# Reading a nanobody interface with a DUF2087 protein

The target is a DUF2087 domain-containing protein from Micrococcales, possibly just one domain of it, and the binder is a 124-residue nanobody. Every structure and every statement about binding here comes from computational prediction, with nothing measured.

Target sequence: MDFPTPPPDLARLFNKHGDLVSMPVKKDLRLQFLTWIASTLPKGRDLTETEINAGLRPIDGDVATLRRYLVEAGLVERPSPGTYRVPAVAD

Starting nanobody: EVQLVESGGGLVQPGGSLRLSCAASGRTFDVHVAGWYRQAPGKGRELVAGIIVSGGRTGYADSVKGRFTISRDNAKNTLYLQMNSLRPEDTAVYYCAFARRLAQLLLGSSEAYWGQGTLVTVSS

Computed backbone of the complex, before any changes:
């Protein structure tokens, strides 16, 4: 599936309603999971907060928490207040 | 509540094409992803194509990539699957699914909205 390959524990991370139950505690698994989320977002252009929230809503309803995790992990950049960017870089 | 009606299935020769449609009615404002599953006789269900409503990002199973195209007409609330270069192994009942969350679609959740299925037979 060229939707990004989900993390190996996808079923345990989400409840029956499709909402995220918990963020992985272990650093490597958390980064894998956040990397998967970032891969579902538009890349290579600036996104407004409304745009990135709409891109995250398919993952979970608590978009603010997801957005914060992604920025803290360095997977999403915040060039200025209210502006976000997912790098299009291969690394 | 969302109701889904699939159409466009049928019998086609190898190398042929079909276009499946999935018309949605009801309250679709909370639907953020959609996709097509298939189930061949004696096999489990397989997600073959998906689309994220916002931004139109699409994804395909390796077995259909380059041959199938998922698309969506927002004005008509209709999901399509264009199937080209069909092979006998594409023979299956095809189901559309609309979901609130990507995880529901990826896991084949019963809480997604499912159509009744449309049969595609690829045979000489």
């Amino acid at each position: 599936m060229d939707f990004p390959t989900p993390p190996p524990d996808l079923a345990r991370l989400f409840n029956k309603h499709g909402d995220l139950v918990s963020m992985p505690v272990k650093k490597d698994l958390r980064l894998q999971f956040l990397t998967w989320i970032a891969s579902t977002l538009p890349k290579g252009r600036d996104l407004t907060e409304t745009e990135i929230n709409a891109g995250l809503r398919p993952i979970d309803g608590d978009v603010a928490t997801l957005r914060r995790y992604l920025v803290e992990a360095g997977l999403v950049e915040r060039p200025s207040p209210g502006t976000y960017r997912v790098p299009a870089v291969a690394d | 509540e969302v109701q889904l009606v699939e159409s466009g299935g049928g019998l086609v020769q190898p190398g042929g094409s079909l276009r499946l449609s999935c018309a949605a009615s009801g309250r679709t404002f909370d639907v953020h992803v959609a996709g097509w599953y298939r189930q061949a006789p004696g096999k489990g269900r397989e997600l073959v194509a998906g689309i994220i409503v916002s931004g139109g990002r699409t994804g395909y199973a390796d077995s259909v990539k380059g041959r199938f195209t998922i698309s969506r007409d927002n004005a008509k609330n209709t999901l399509y699957l264009q199937m080209n270069s069909l092979r006998p192994e594409d023979t299956a009942v095809y189901y559309c699914a609309f979901a609130r969350r990507l995880a529901q679609l990826l896991l084949g959740s019963s809480e997604a909205y499912w159509g009744q299925g449309t049969l595609v037979t690829v045979s000489s």

Numbering runs sequentially along each chain, without an antibody scheme. Residues belong to the nanobody unless marked as the target's.

In the starting design, CDR3 lies across target helices and loops. L102 nestles against target F3, W36, P58 and I59, with a backbone hydrogen bond to target P58, while R101 forms a salt bridge with target D19. H32 in CDR1 rests on target R57 and P58, I52 in CDR2 meets target F3, and framework residues L47, Y60 and K65 hold the target's N-terminus.

Each mutant is built on and compared with the reference, the best design so far.

## 1. Q104I/L107E

Q104I/L107E leaves predicted binding about the same. I104 gives up glutamine's hydrogen bond to the target H17 backbone but lies against target H17 and G18. E107 loses leucine's contact with target A11. Neither lost interaction seems essential, and the starting design remains the reference.

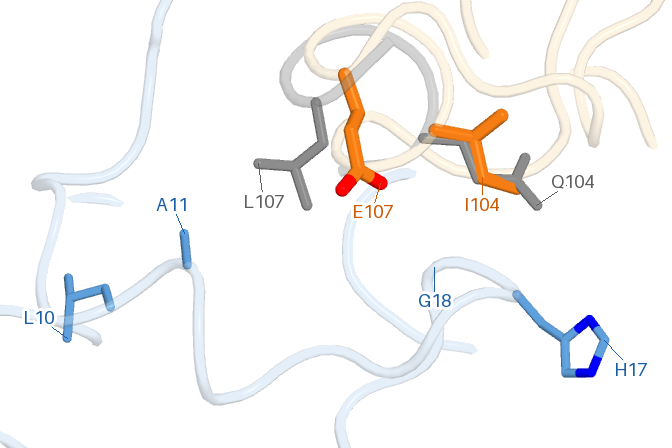
Q104I/L107E near target A11, H17 and G18, with old side chains gray, new ones orange and target residues blue. These views use one predicted model apiece and draw its polar contacts as dashes; only those that persist from model to model count as bonds in the text.

## 2. R57Y/T58W

R57Y/T58W ranks level with the reference and is not kept. R57 bonds to the target S39 backbone but sits near the like-charged target K43. Y57 instead meets target M1 and P4 and bonds to the target D2 backbone, while W58 only grazes target M1. With I52 also leaving target F3, gains and losses may cancel.

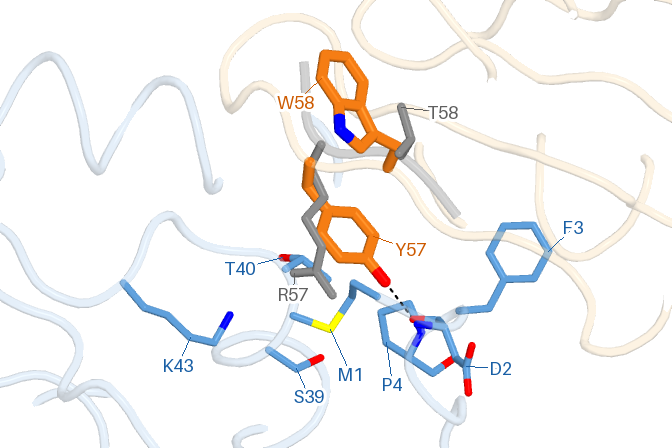
R57Y/T58W with target M1 to P4, S39 and K43.

## 3. G55F

G55F is predicted to boost binding and becomes the reference. Glycine makes no lasting contact, whereas the phenylalanine ring settles against target P42, L47, E51 and G55. Covering this largely nonpolar patch, where loops meet a helix, probably explains the gain.

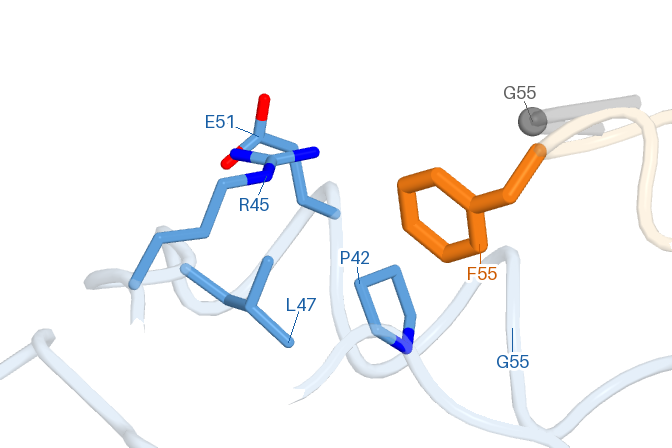
G55F among target P42, L47, E51 and G55.

## 4. F55K

F55K is predicted to bind far worse, so F55 stays. Lysine loses the ring's contacts and finds no stable partner, even with the acidic target E51 nearby. A flexible, charged side chain appears poorly suited to this patch.

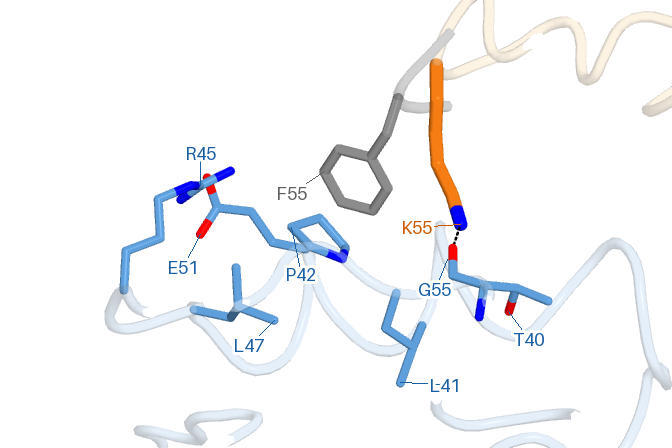
F55K with target P42, L47, E51 and G55.

## 5. S54A/A103I

S54A/A103I ranks better, and both replacements carry forward. Binder position 54 touches target A54 before and after. I103 keeps alanine's contacts with target F14 and G18 and also reaches target A11. Fuller hydrophobic packing is a plausible cause, although neither replacement is tested alone.

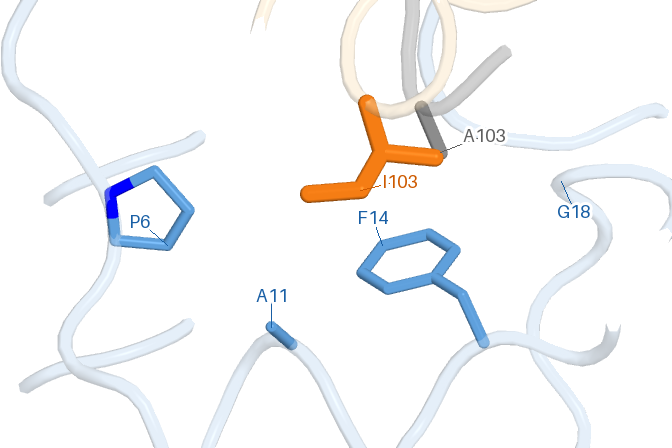
A103I beside target P6, A11, F14 and G18.

## 6. F55N

F55N is predicted to diminish binding and is set aside. Asparagine still touches target P42 and adds a hydrogen bond to the target T40 backbone, but loses target L47, E51 and G55. The new bond apparently cannot replace broad ring packing.

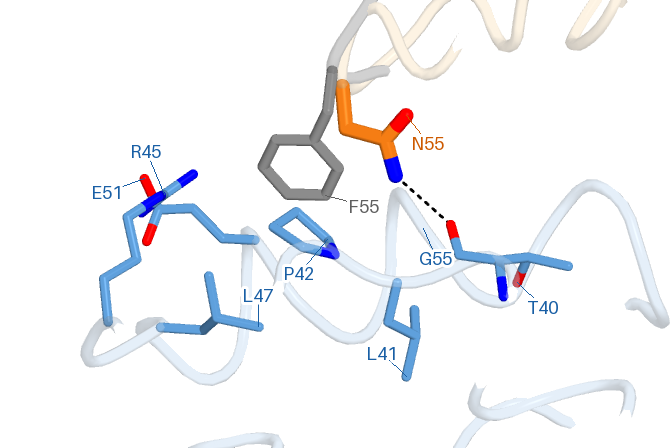
F55N with target T40, P42, L47, E51 and G55.

## 7. S109Q/E111S

With S109Q/E111S the design is predicted to bind better, making it the reference. S109 only brushes target K16, whereas Q109 leans on it and bonds to the backbone of target N15 and G18. S111 exchanges glutamate's bond to target H17 for one to the target K16 backbone. Neutral polar groups seem to suit this loop's exposed backbone.

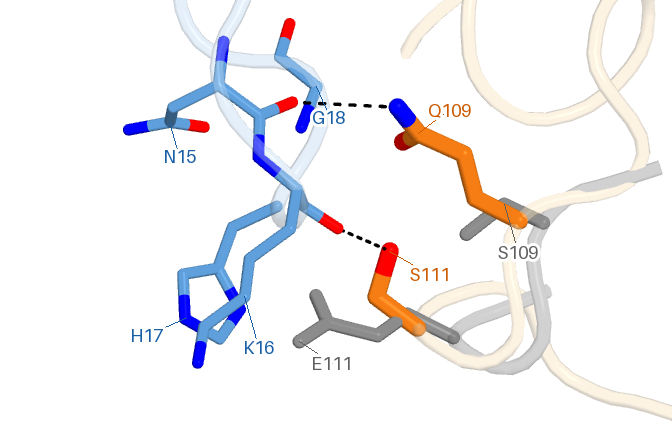
S109Q/E111S along target N15, K16, H17 and G18.

## 8. R57S/I103F

R57S/I103F ranks far worse and is dropped. S57 loses arginine's contact with target P4 and its bond to the target S39 backbone. F103 reaches target L10 and W36 but leaves target G18. The loss could come from the shortened side chain, the bulky ring, or both.

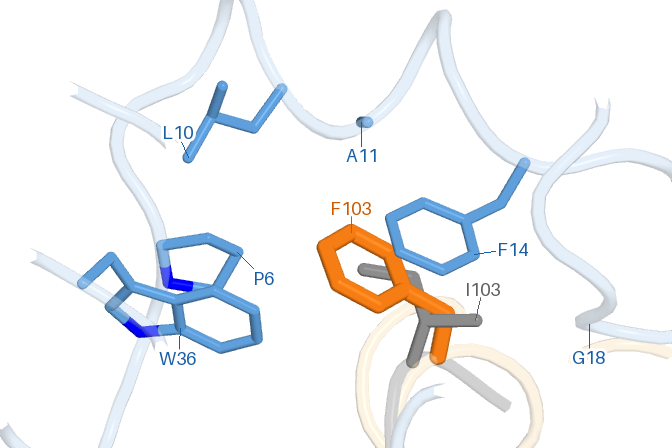
I103F among target P6, L10, A11, F14, G18 and W36.

## 9. G59F

G59F makes little difference to predicted binding, and the reference stands. The ring covers target M1, D2 and F3, which glycine only skims. Meanwhile R57 shifts from target P4 to F3, and I103 loses target A11, possibly offsetting the added packing.

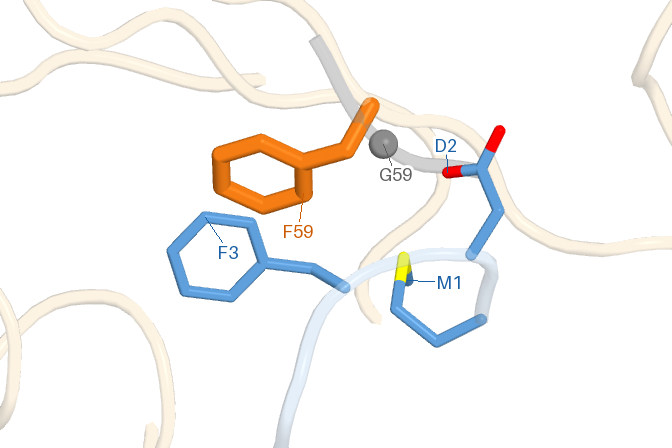
G59F beside target M1, D2 and F3.

## 10. L106Y/L107A

L106Y/L107A is predicted to bind worse and is not retained. In the reference, L106 rests on target F3. Y106 extends along target F3 to P6, bonding to the backbone of target P4 and T5, while A107 loses a faint contact with target A11. Elsewhere Q109 loses its bonds to target N15 and G18, which may outweigh the local gains.

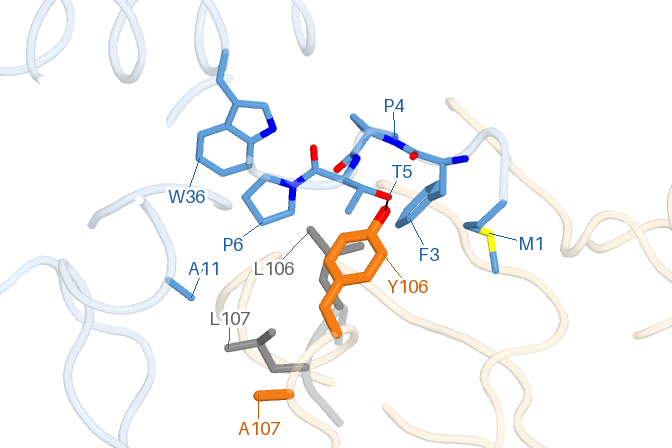
L106Y/L107A with target F3 to P6, A11 and W36.

## 11. I51Y/R101S

I51Y/R101S ranks worse, leaving the reference unchanged. Position 51 hardly meets target F3 in either form. R101 spans target G18, P58 and D60 and bonds to the target R57 backbone, whereas S101 offers only a bond to the target G18 backbone. Lost reach is a likely cause, though F55 also slips from target G55.

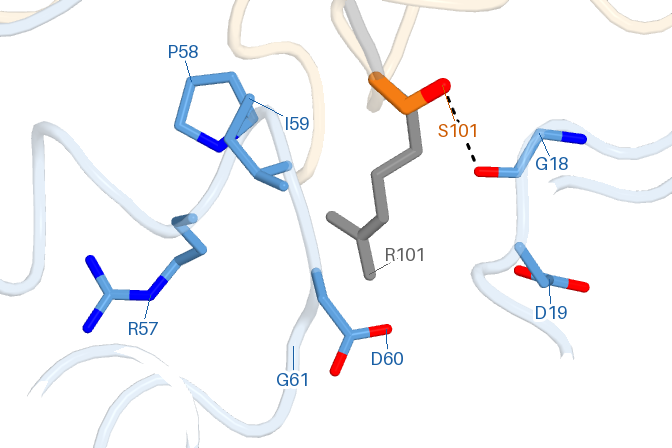
R101S with target G18, D19, R57, P58 and D60.

## 12. Q109N

Q109N is predicted to diminish binding, so Q109 stays. Asparagine has the same amide on a side chain one carbon shorter, and it keeps none of the contacts with target N15, K16 and G18. This single replacement suggests that length matters as well as chemistry.

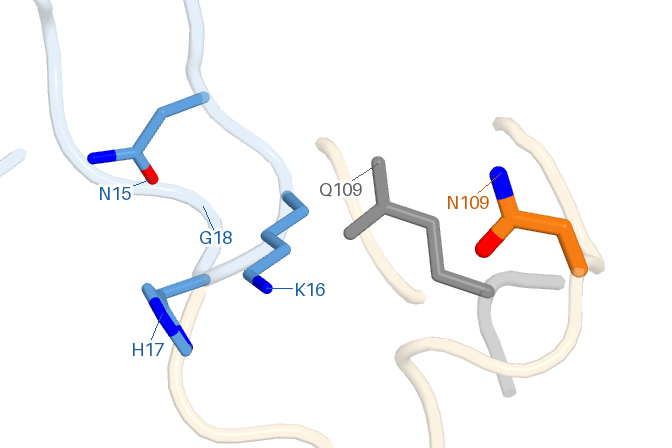
Q109N beside target N15, K16, H17 and G18.

## 13. I51L/L106N

For I51L/L106N the ranking is essentially unchanged, as is the reference. Position 51 remains marginal. N106 leaves target F3 for target T5 and P6 and bonds to the target P4 backbone, while L105 takes up contact with target F3. Position 106 therefore seems able to accept a polar residue.

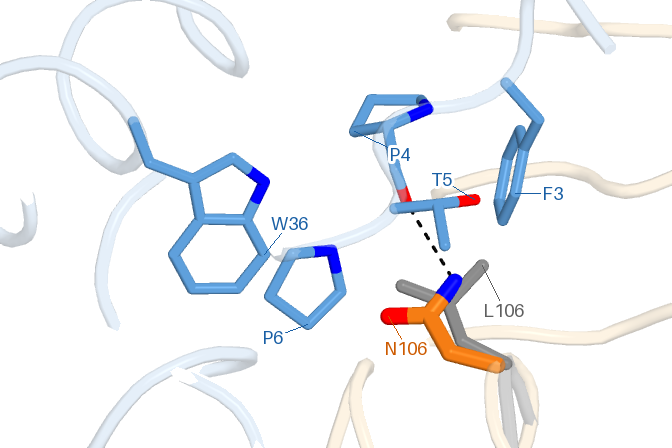
L106N with target F3 to P6 and W36.

## 14. F55L/L105W

F55L/L105W is predicted to bind far worse and is discarded. L55 keeps target P42 and G55 but misses target L47 and E51. W105 meets target M1, where leucine had grazed target F3, and L102 loses its own contact with target F3. Both a smaller footprint at 55 and disturbed CDR3 packing could contribute.

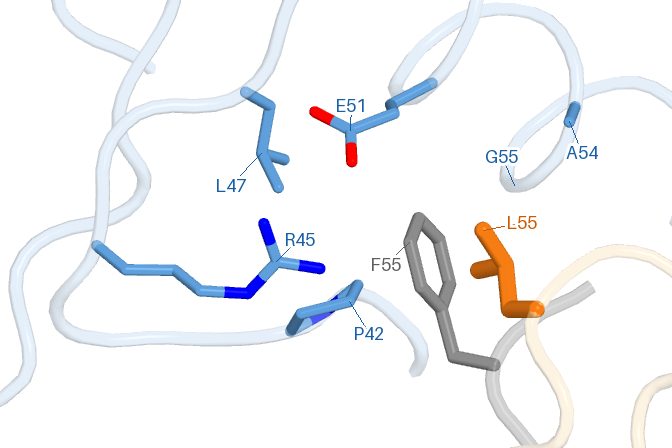
F55L with target P42, L47, E51 and G55.

## 15. A54Y/I103M

A54Y/I103M ranks about the same and is not adopted. Y54 adds target E51 to its contact with target A54. M103 keeps target P6, A11 and F14 while trading target G18 for W36, and Q104 loses its bond to the target H17 backbone. Together these larger or more flexible side chains seem tolerated, without clear benefit.

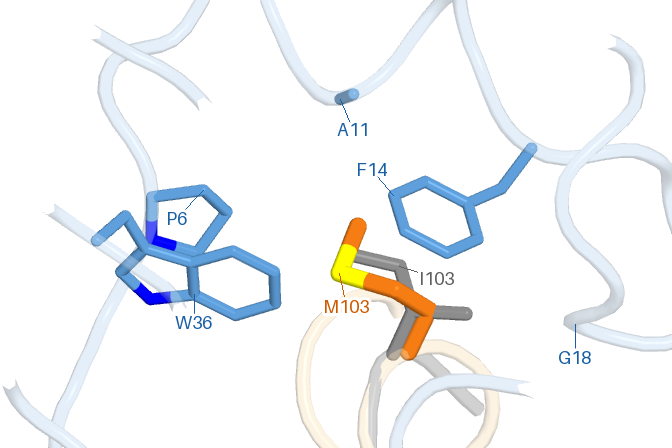
I103M among target P6, A11, F14, G18 and W36.

## 16. G59A/R101L

G59A/R101L is predicted to diminish binding and is not kept. A59 gains contact with target D2 and F3. L101 retains target G18 and P58 but loses the acidic target D60 and the bond to the target R57 backbone. As with serine here, the result suggests that arginine's long, charged side chain matters, though both mutants carry another replacement.

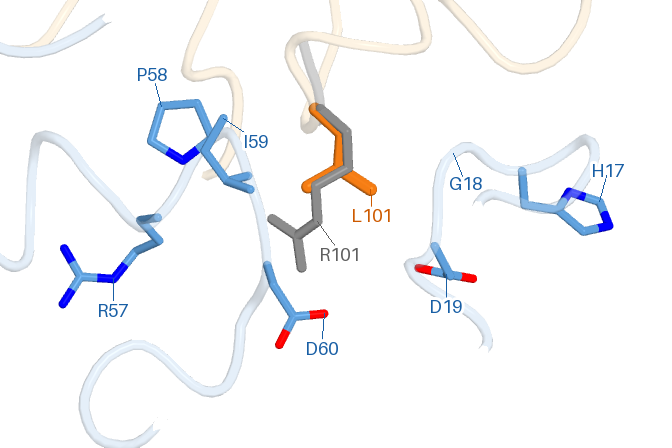
R101L with target G18, D19, R57, P58 and D60.

## The resulting design

The best design is mutant 7, carrying S54A/G55F/A103I/S109Q/E111S. It ranks far better than the start, and its interface is predicted with confidence.

Final nanobody: EVQLVESGGGLVQPGGSLRLSCAASGRTFDVHVAGWYRQAPGKGRELVAGIIVAFGRTGYADSVKGRFTISRDNAKNTLYLQMNSLRPEDTAVYYCAFARRLIQLLLGQSSAYWGQGTLVTVSS

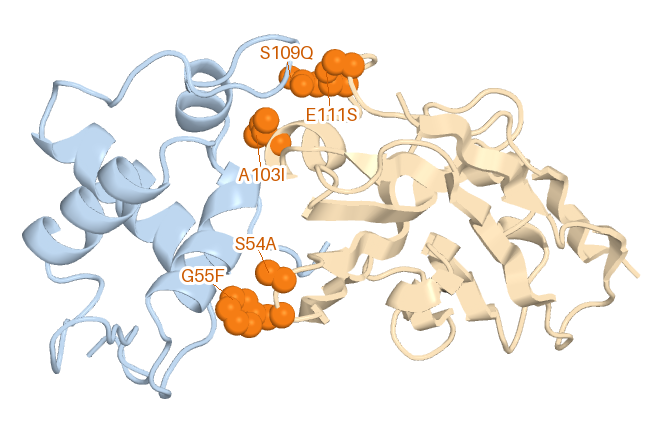
The whole final complex, with the target pale blue, the nanobody pale orange and side chains that differ from the start as orange spheres.

## What this target wants from a binder

The predictions favor an aromatic ring at binder position 55, covering target P42, L47, E51 and G55. Phenylalanine outranks glycine, asparagine and lysine in direct comparisons. In CDR3 they favor a hydrophobic center, with isoleucine or perhaps methionine at 103 against target P6, A11 and F14. L102 sits beside it on target F3, W36, P58 and I59, although it is never varied.

Around that center, the models favor polar side chains with enough reach: arginine at 101 near target D60, and glutamine at 109, accompanied by S111, for the backbone of target N15 to G18. In the final model, R100 also pairs with target D19, and the unvaried Y60 and K65 hold target D2.

The predictions argue against small or polar residues at 55 and against shortening 101 or 109. The pairs R57S/I103F and F55L/L105W are also best avoided, though the blame within each is unresolved. Extra contacts with the target's N-terminal segment bring no predicted gain in these mutants, so judge each new contact alongside what it displaces.